# A two-helix minibinder against a speriolin-like protein

The target is a speriolin-like protein from Colius striatus, possibly a single domain of it: MGENIGAPCARGTRESWGATFGSLCTESWQPRWQQLLGEIAFQLDRRIVHSVFPNADRYRGFSAATIPEGIVEMVEETERGASRDLSVAAIWNYEFVMRRLWALGYVPEVHLPAIEAFINTYGRLERSYWFPAEPNVAFLRHVVSQEVPPDLRPNAMVLLECLLQLAQEDGQPLFCY

The starting binder has 63 residues: NKEEEIEEILEQFLSALEFLKKLFMKKIKKNPGNEKKRDRLMKRFKKLKGYVYKEFEEKIKKQ

Backbone model:
Amino acid sequence: MGENIGAPCARGTRESWGATFGSLCTESWQPRWQQLLGEIAFQLDRRIVHSVFPNADRYRGFSAATIPEGIVEMVEETERGASRDLSVAAIWNYEFVMRRLWALGYVPEVHLPAIEAFINTYGRLERSYWFPAEPNVAFLRHVVSQEVPPDLRPNAMVLLECLLQLAQEDGQPLFCY
Amino acid sequence: NKEEEIEEILEQFLSALEFLKKLFMKKIKKNPGNEKKRDRLMKRFKKLKGYVYKEFEEKIKKQ
Repeated sequence: MGENIGAPCARGTRESWGATFGSLCTESWQPRWQQLLGEIAFQLDRRIVHSVFPNADRYRGFSAATIPEGIVEMVEETERGASRDLSVAAIWNYEFVMRRLWALGYVPEVHLPAIEAFINTYGRLERSYWFPAEPNVAFLRHVVSQEVPPDLRPNAMVLLECLLQLAQEDGQPLFCY
Repeated sequence: NKEEEIEEILEQFLSALEFLKKLFMKKIKKNPGNEKKRDRLMKRFKKLKGYVYKEFEEKIKKQ
């Protein structure tokens, strides 16, 4: 996805990040916690998939939940050396990503359904609310801890922390898909 | 810091082997009674383990 064209104000711009979406401060213009949660889940899903398949665009149509099937498909494809090299890379990438997420409290049996549920239920945040500016981390933590309903907060916080970790590791803006 | 990187590579390698084993066992369990499919999957599993070992050796060599 990586749409950085003409909008490099993501990092280091205080006005852009002072209160992410706060400069749009009417209740009719502020994104709601629902759309933010759906977007966090979407960005995490895409980031996991892109981390596993960084050089294999063909396999980026999978979701985080279906990556194991994607790896099997790579293994089962016709006899090409490149396919086998990509399969090994994908396995290593997947184990690396999953170990990092697990250390943050990620549990596939819980959080893959949560990702899908948040995306399907709440949808995405309109791109104009965050592009070209990078979302403020403190603001996202505030929304998840204070505005997301208490029964969703534990899972929502794990998803946010996972997204923050992966963004830090790959150096891309927090919302970039 | 070199020793820490080698330990990380080793842990990653062991986790990759465990993931690979789980992946193929899950696939085999989804095809009960299909011995032809099971044998094909086991052959692929063994071959892919070999590639993971080679990648591990290359990562260690670069340290």

The target site is mostly helical. One stretch runs from Pro68 to Glu77 and leads into the loop residue Thr78, and another runs from Arg84 to Arg99. Both mix nonpolar and charged side chains. Below, every residue numbered above 63 is the target's, and the rest are the binder's.

All structures and binding outcomes here are computational estimates, and none has been measured. The starting binder, which cannot be placed reliably on the target, is the first running best.

## The binder's helical surfaces

Trial 1 puts Gln12Phe, Phe19Tyr and Leu20Trp into helix 1. It would seem that these mutations leave predicted affinity about where it was. The added aromatic bulk yields no dependable placement, and the starting design stays.

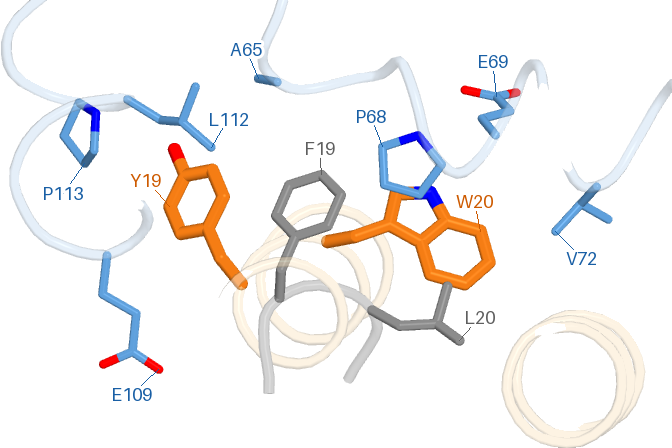
Phe19Tyr and Leu20Trp with target Pro68, Glu69 and Val72, showing old side chains in gray, new ones in orange and target residues in blue. Only one of the repeated predictions is pictured each time, with dashes for its possible hydrogen bonds; the discussion ignores those that don't recur across predictions.

Trial 2 combines Glu8Lys, Gln12Ala and Glu55Gln. There is reason to expect that they make binding weaker. They shift the binder's charge in the positive direction, but neither design docks convincingly, so contacts cannot explain the loss.

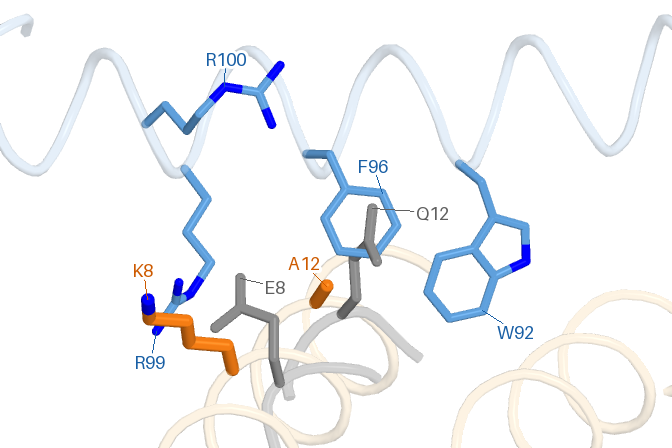
Gln12Ala and Glu8Lys with target Trp92, Phe96 and Arg99.

In trial 3, Ser15Asn, Ala16Arg and Lys27Arg are annotated as affinity-reducing in the prediction. Two small side chains grow larger, but the binder's placement remains too uncertain to say what they meet.

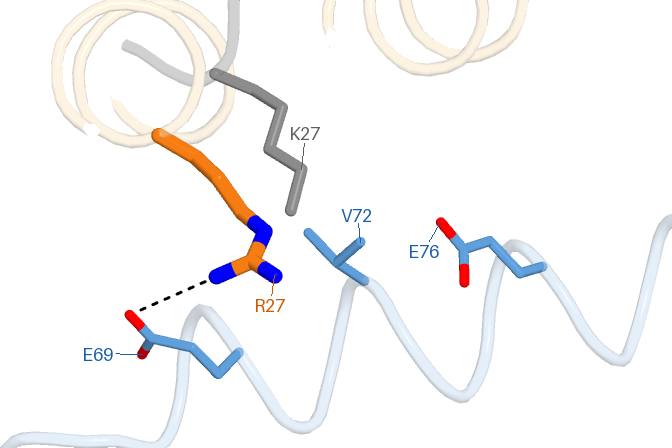
Lys27Arg with target Glu69, Val72 and Glu76.

Trial 4 tests Phe13Ile, Ser15Arg and Val52Ser. Predicted affinity stands below that of the running best. An aromatic ring and a nonpolar valine are lost, though again there is no trustworthy interface to inspect.

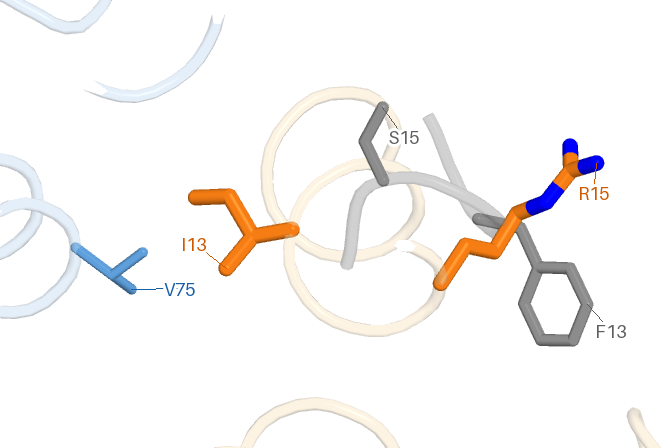
Ser15Arg and Phe13Ile with target Val75.

## Around target Trp92 and Arg99

In trial 5, the Ile9Leu and Phe13Tyr variant is predicted to bind more tightly than the running best. A defined pose emerges, with Tyr13 against target Trp92 and Leu9 grazing the same ring. Tryptophan's broad face suits an aromatic partner, although phenylalanine is aromatic too, and neither mutation can be credited alone. Both are carried forward.

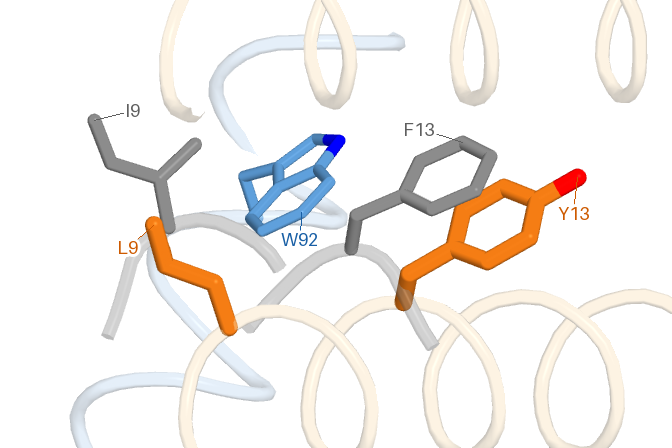
Phe13Tyr and Ile9Leu with target Trp92.

Trial 6 introduces Gln12Met, Leu48Asp and Lys49Leu. This variant will presumably show weaker binding in the model. Gln12 had rested against target Trp92 and Arg99, and Leu48 against Val75, while Lys49 had no regular partner. Now the pose becomes uncertain. A carboxylate beside valine is a plausible cause, since burying a charge costs hydration. The running best stands.

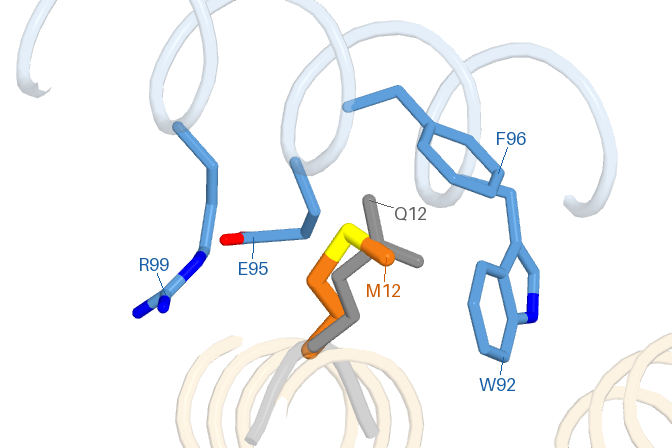
Gln12Met with target Trp92, Glu95, Phe96 and Arg99.

Trial 7 joins Gln12Met with Leu23Ile and Lys62Asn. It would seem that they leave predicted affinity far higher. Met12 trades glutamine's Trp92 contact for Glu95 and Phe96 while keeping Arg99. Its flexible, nonpolar chain should suit both the ring and the carbon stems of the charged residues. Ile23 keeps target Val72 but leaves Pro68, and position 62 stays off the interface.

Elsewhere, Glu8 reaches Arg99, Lys59 meets Phe96, and Ala16 gains a backbone hydrogen bond with Glu95. All three mutations are kept. Since Met12 is tolerated here, the loss in trial 6 probably came from position 48 or 49.

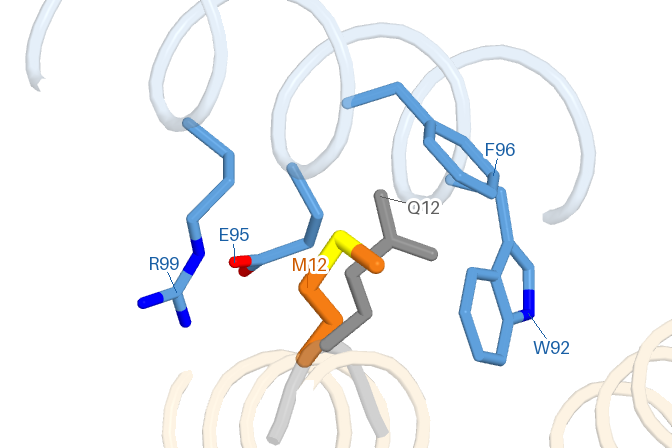
Gln12Met alongside target Trp92, Glu95, Phe96 and Arg99.

## The target helix from Pro68 to Glu76

Trial 8 makes Lys27Glu, Lys37Arg and Glu57Leu. There is reason to expect that they make binding much stronger. Position 27 gives up its salt bridge to target Glu76 and lies against Val72 instead. Arg37, where lysine had no steady partner, now pairs with Glu76, as does Arg40. Lys30 gains a bridge to Glu69, and Ile23 moves from Val72 to Ile71. Position 57 remains out of contact.

Arginine's broad guanidinium group suits a carboxylate, and the gain may reflect better charge pairing along this helix. The three mutations enter the running best together.

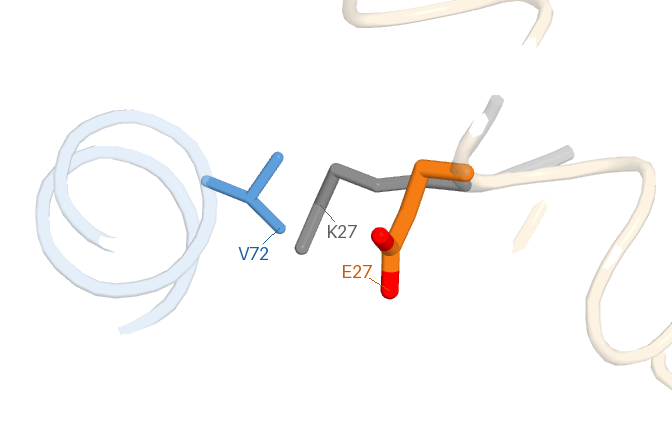
Lys27Glu with target Val72.

In trial 9, Glu8Ser, Ile23Phe and Arg40His are annotated as strongly affinity-reducing in the prediction. Ser8 loses glutamate's salt bridge to target Arg99, and His40 loses arginine's to Glu76. The larger Phe23 keeps Pro68 but exchanges Ile71 for Glu69 and Val72. The pose shifts, moving Met12 from Glu95, Phe96 and Arg99 to Trp92. The new packing apparently cannot repay the lost charge pairs.

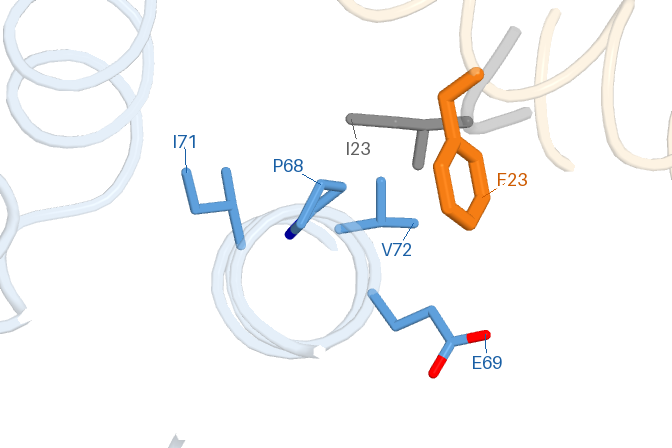
Ile23Phe with target Pro68, Glu69, Ile71 and Val72.

## Across both target helices

Trial 10 pairs Ser15Gly with Leu48Glu. Predicted affinity stands far below that of the running best. Ser15 had hydrogen-bonded to target Glu95, Leu48 had nestled against Ser87 and Val88, and the variant no longer settles in one place. Glycine removes the hydroxyl and tends to loosen helices. As in trial 6, an acid at position 48 accompanies a lost pose, suggesting a preference for a nonpolar side chain.

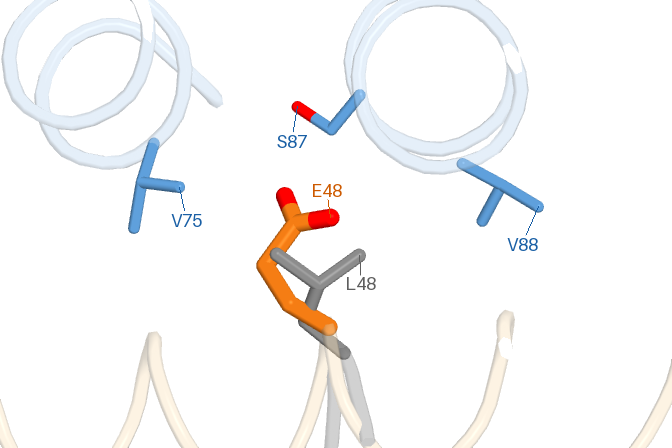
Leu48Glu with target Val75, Ser87 and Val88.

In trial 11, the Glu11Met, Glu27Lys and Lys30Arg variant is predicted to bind far less tightly than the running best. Glu11 had bridged to target Arg99, Glu27 had touched Val72, and Lys30 had bridged to Glu69. No reliable placement survives. Methionine cannot replace a charge pair, and restoring Lys27 may crowd positive charges together, although earlier designs docked with that lysine.

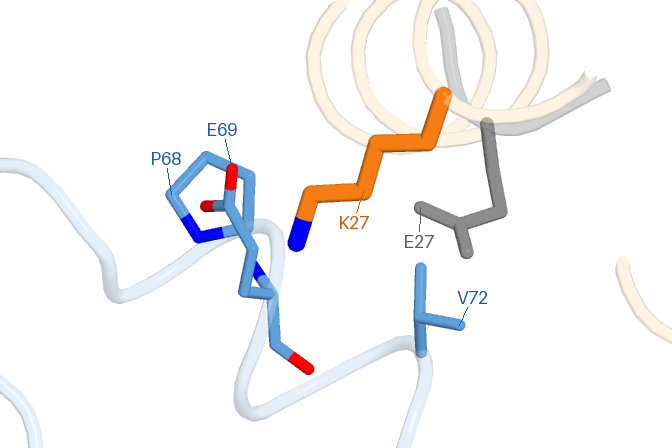
Glu27Lys with target Pro68, Glu69 and Val72.

Trial 12 brings Glu8Asp, Leu9Phe and Arg44Tyr. The variant will presumably show much weaker binding in the model. Before, Glu8 paired with target Arg99 and Leu9 brushed Trp92 and Phe96. Arg44 lay against Val75 and hydrogen-bonded to the backbone of Val75 and Glu76. The pose is now unresolved, perhaps because aspartate has less reach and tyrosine cannot reproduce arginine's hydrogen bonds.

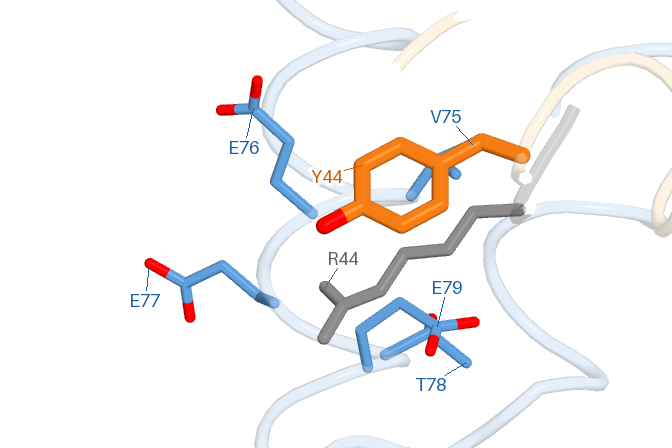
Arg44Tyr with target Val75, Glu76 and Glu79.

Trial 13 tests Phe19Tyr, Arg37Leu and Phe45Met. It would seem that they leave predicted affinity far lower. Phe19 had spanned target Pro68, Ile71, Ile91 and Tyr94, Arg37 had paired with Glu76, and Phe45 had covered Val75. The variant's placement is doubtful. Leu37 cannot form the salt bridge, and a hydroxyl may fit poorly in the nonpolar hollow around position 19. Trial 1 also carried Tyr19, but had no defined interface to lose.

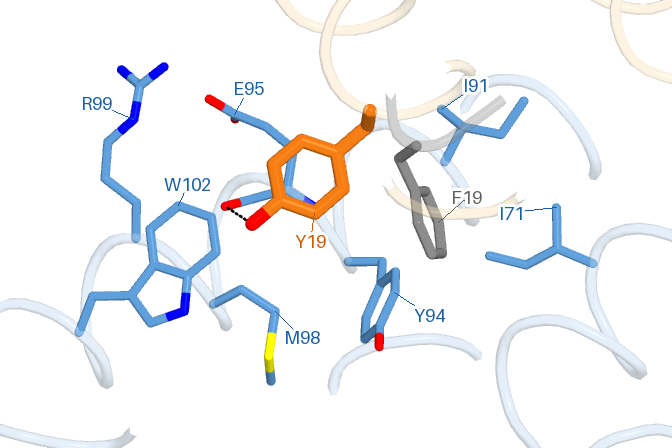
Phe19Tyr with target Ile71, Ile91 and Tyr94.

## Near target Arg84

Trial 14 combines Ala16Met, Arg44Glu and Tyr51Asp. There is reason to expect that they make binding weaker. Met16 adds target Ile91 and Trp92 to alanine's Glu95 contact, but the backbone hydrogen bond goes. Glu44 keeps Val75 while swapping arginine's backbone bonds for a salt bridge to Arg84. Asp51 also bridges to Arg84, where tyrosine had simply rested.

The costs are scattered: binder Lys47 comes close to the like-charged Arg84, Tyr13 leaves Trp92, and Phe19 leaves Ile91. New salt bridges need not improve an interface.

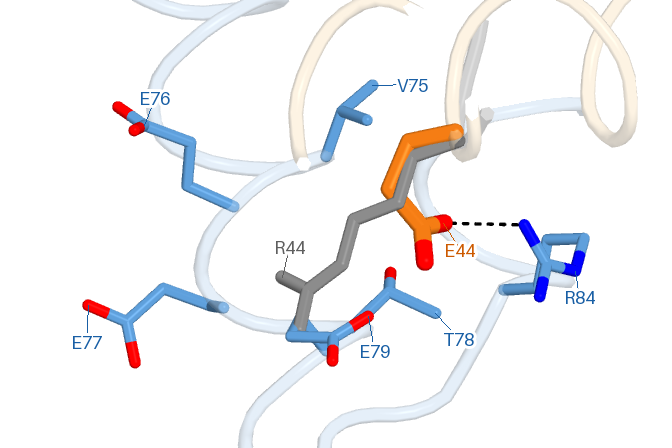
Arg44Glu with target Val75, Glu76 and Arg84.

In trial 15, Tyr51Asp and Lys59Asn are annotated as affinity-reducing in the prediction. This time Asp51 loses tyrosine's contact with target Arg84 and sits near Asp85, a like charge. The shorter Asn59 only skims Trp92 and Phe96, which lysine's long chain had covered. Phe19 loses Ile91, Ile23 loses Ile71, and Lys30 loses its bridge to Glu69. Both Asp51 variants fall short, hinting that the ring serves this position better.

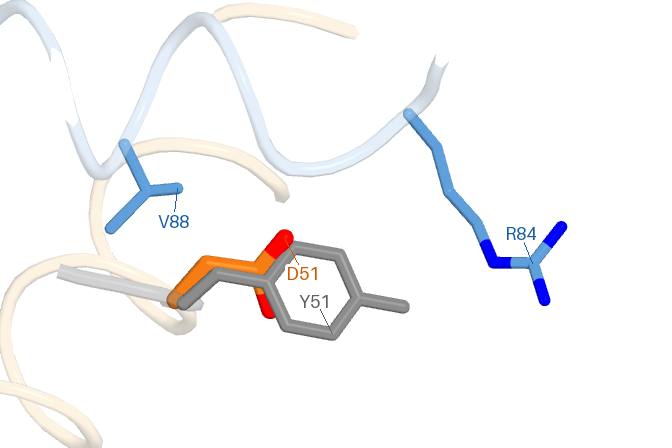
Tyr51Asp with target Arg84 and Val88.

## The charged edges

Trial 16 makes Leu9Ala, Lys30Arg and Leu41Phe. Predicted affinity stands far below that of the running best. Ala9 gives up leucine's light contact with target Trp92 and Phe96. Arg30 leaves Glu69 for Pro113 and Glu116, and Phe41 meets Pro68, Glu69 and Val72, where leucine had met Glu76. The binder adopts a different pose, so these contacts probably reflect wholesale displacement.

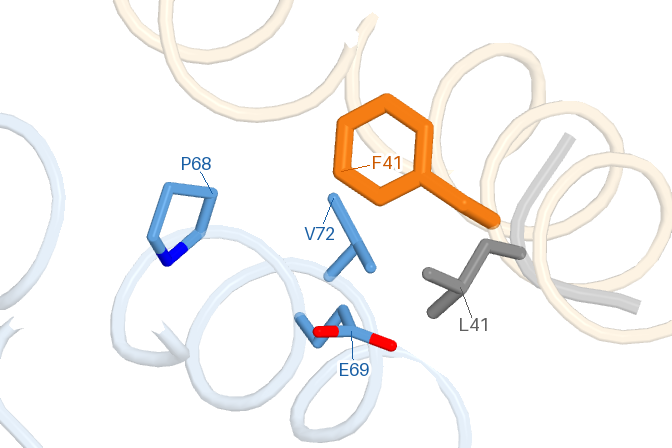
Leu41Phe with target Pro68, Glu69 and Val72.

In trial 17, the Glu11Asp and Arg37Trp variant is predicted to bind far less tightly than the running best. Asp11 preserves the salt bridge to target Arg99, whereas Trp37 only grazes Glu76, arginine's former partner. Ala16's hydrogen bond disappears, as do Phe19's contact with Ile91 and Ile23's with Ile71. With trial 13, this suggests that position 37 needs its positive charge, though neither trial isolates it.

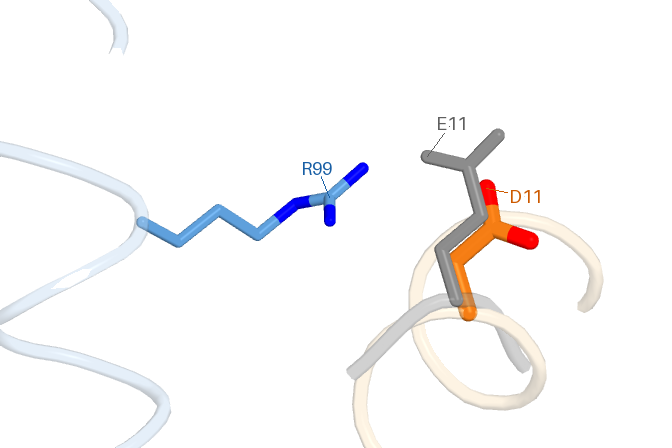
Glu11Asp with target Arg99.

## What the predictions favor

The best design overall comes from trial 8 and carries Ile9Leu, Gln12Met, Phe13Tyr, Leu23Ile, Lys27Glu, Lys37Arg, Glu57Leu and Lys62Asn. Its interface is confidently modelled, and its predicted binding far exceeds that of the start.

Its sequence is: NKEEEIEELLEMYLSALEFLKKIFMKEIKKNPGNEKRRDRLMKRFKKLKGYVYKEFLEKIKNQ

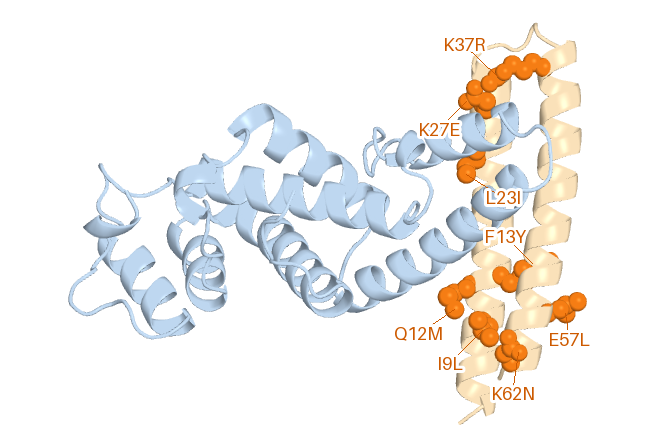
The whole final complex, with the target in pale blue, the binder in pale orange and side chains that differ from the start as orange spheres.

Because the mutations came in groups, the preferences at single positions are inferences. The predictions favor a largely nonpolar center: Phe19 and Ile23 against target Pro68 and Ile71, Leu20 against Ile91, Phe45 over Val75, and Leu48 beside Val88. Target Trp92 and Phe96 suit rings and carbon-rich chains, supplied by Met12, Tyr13, Val52, Phe56 and Lys59.

Around that center, they favor matched charges. Glu8 and Glu11 face target Arg99, Lys26 and Lys30 face Glu69, and Arg37 and Arg40 face Glu76. Small Ser15 and Ala16 hydrogen-bond with Glu95, while Arg44 bonds to the target backbone at Val75 and Glu76.

The models disfavor acids at positions 48 and 51, replacing the arginines at 37, 40 and 44, and removing the charge at 8 or 11. New aromatic rings at 9, 23 or 41 also appear only in designs predicted to bind far more weakly.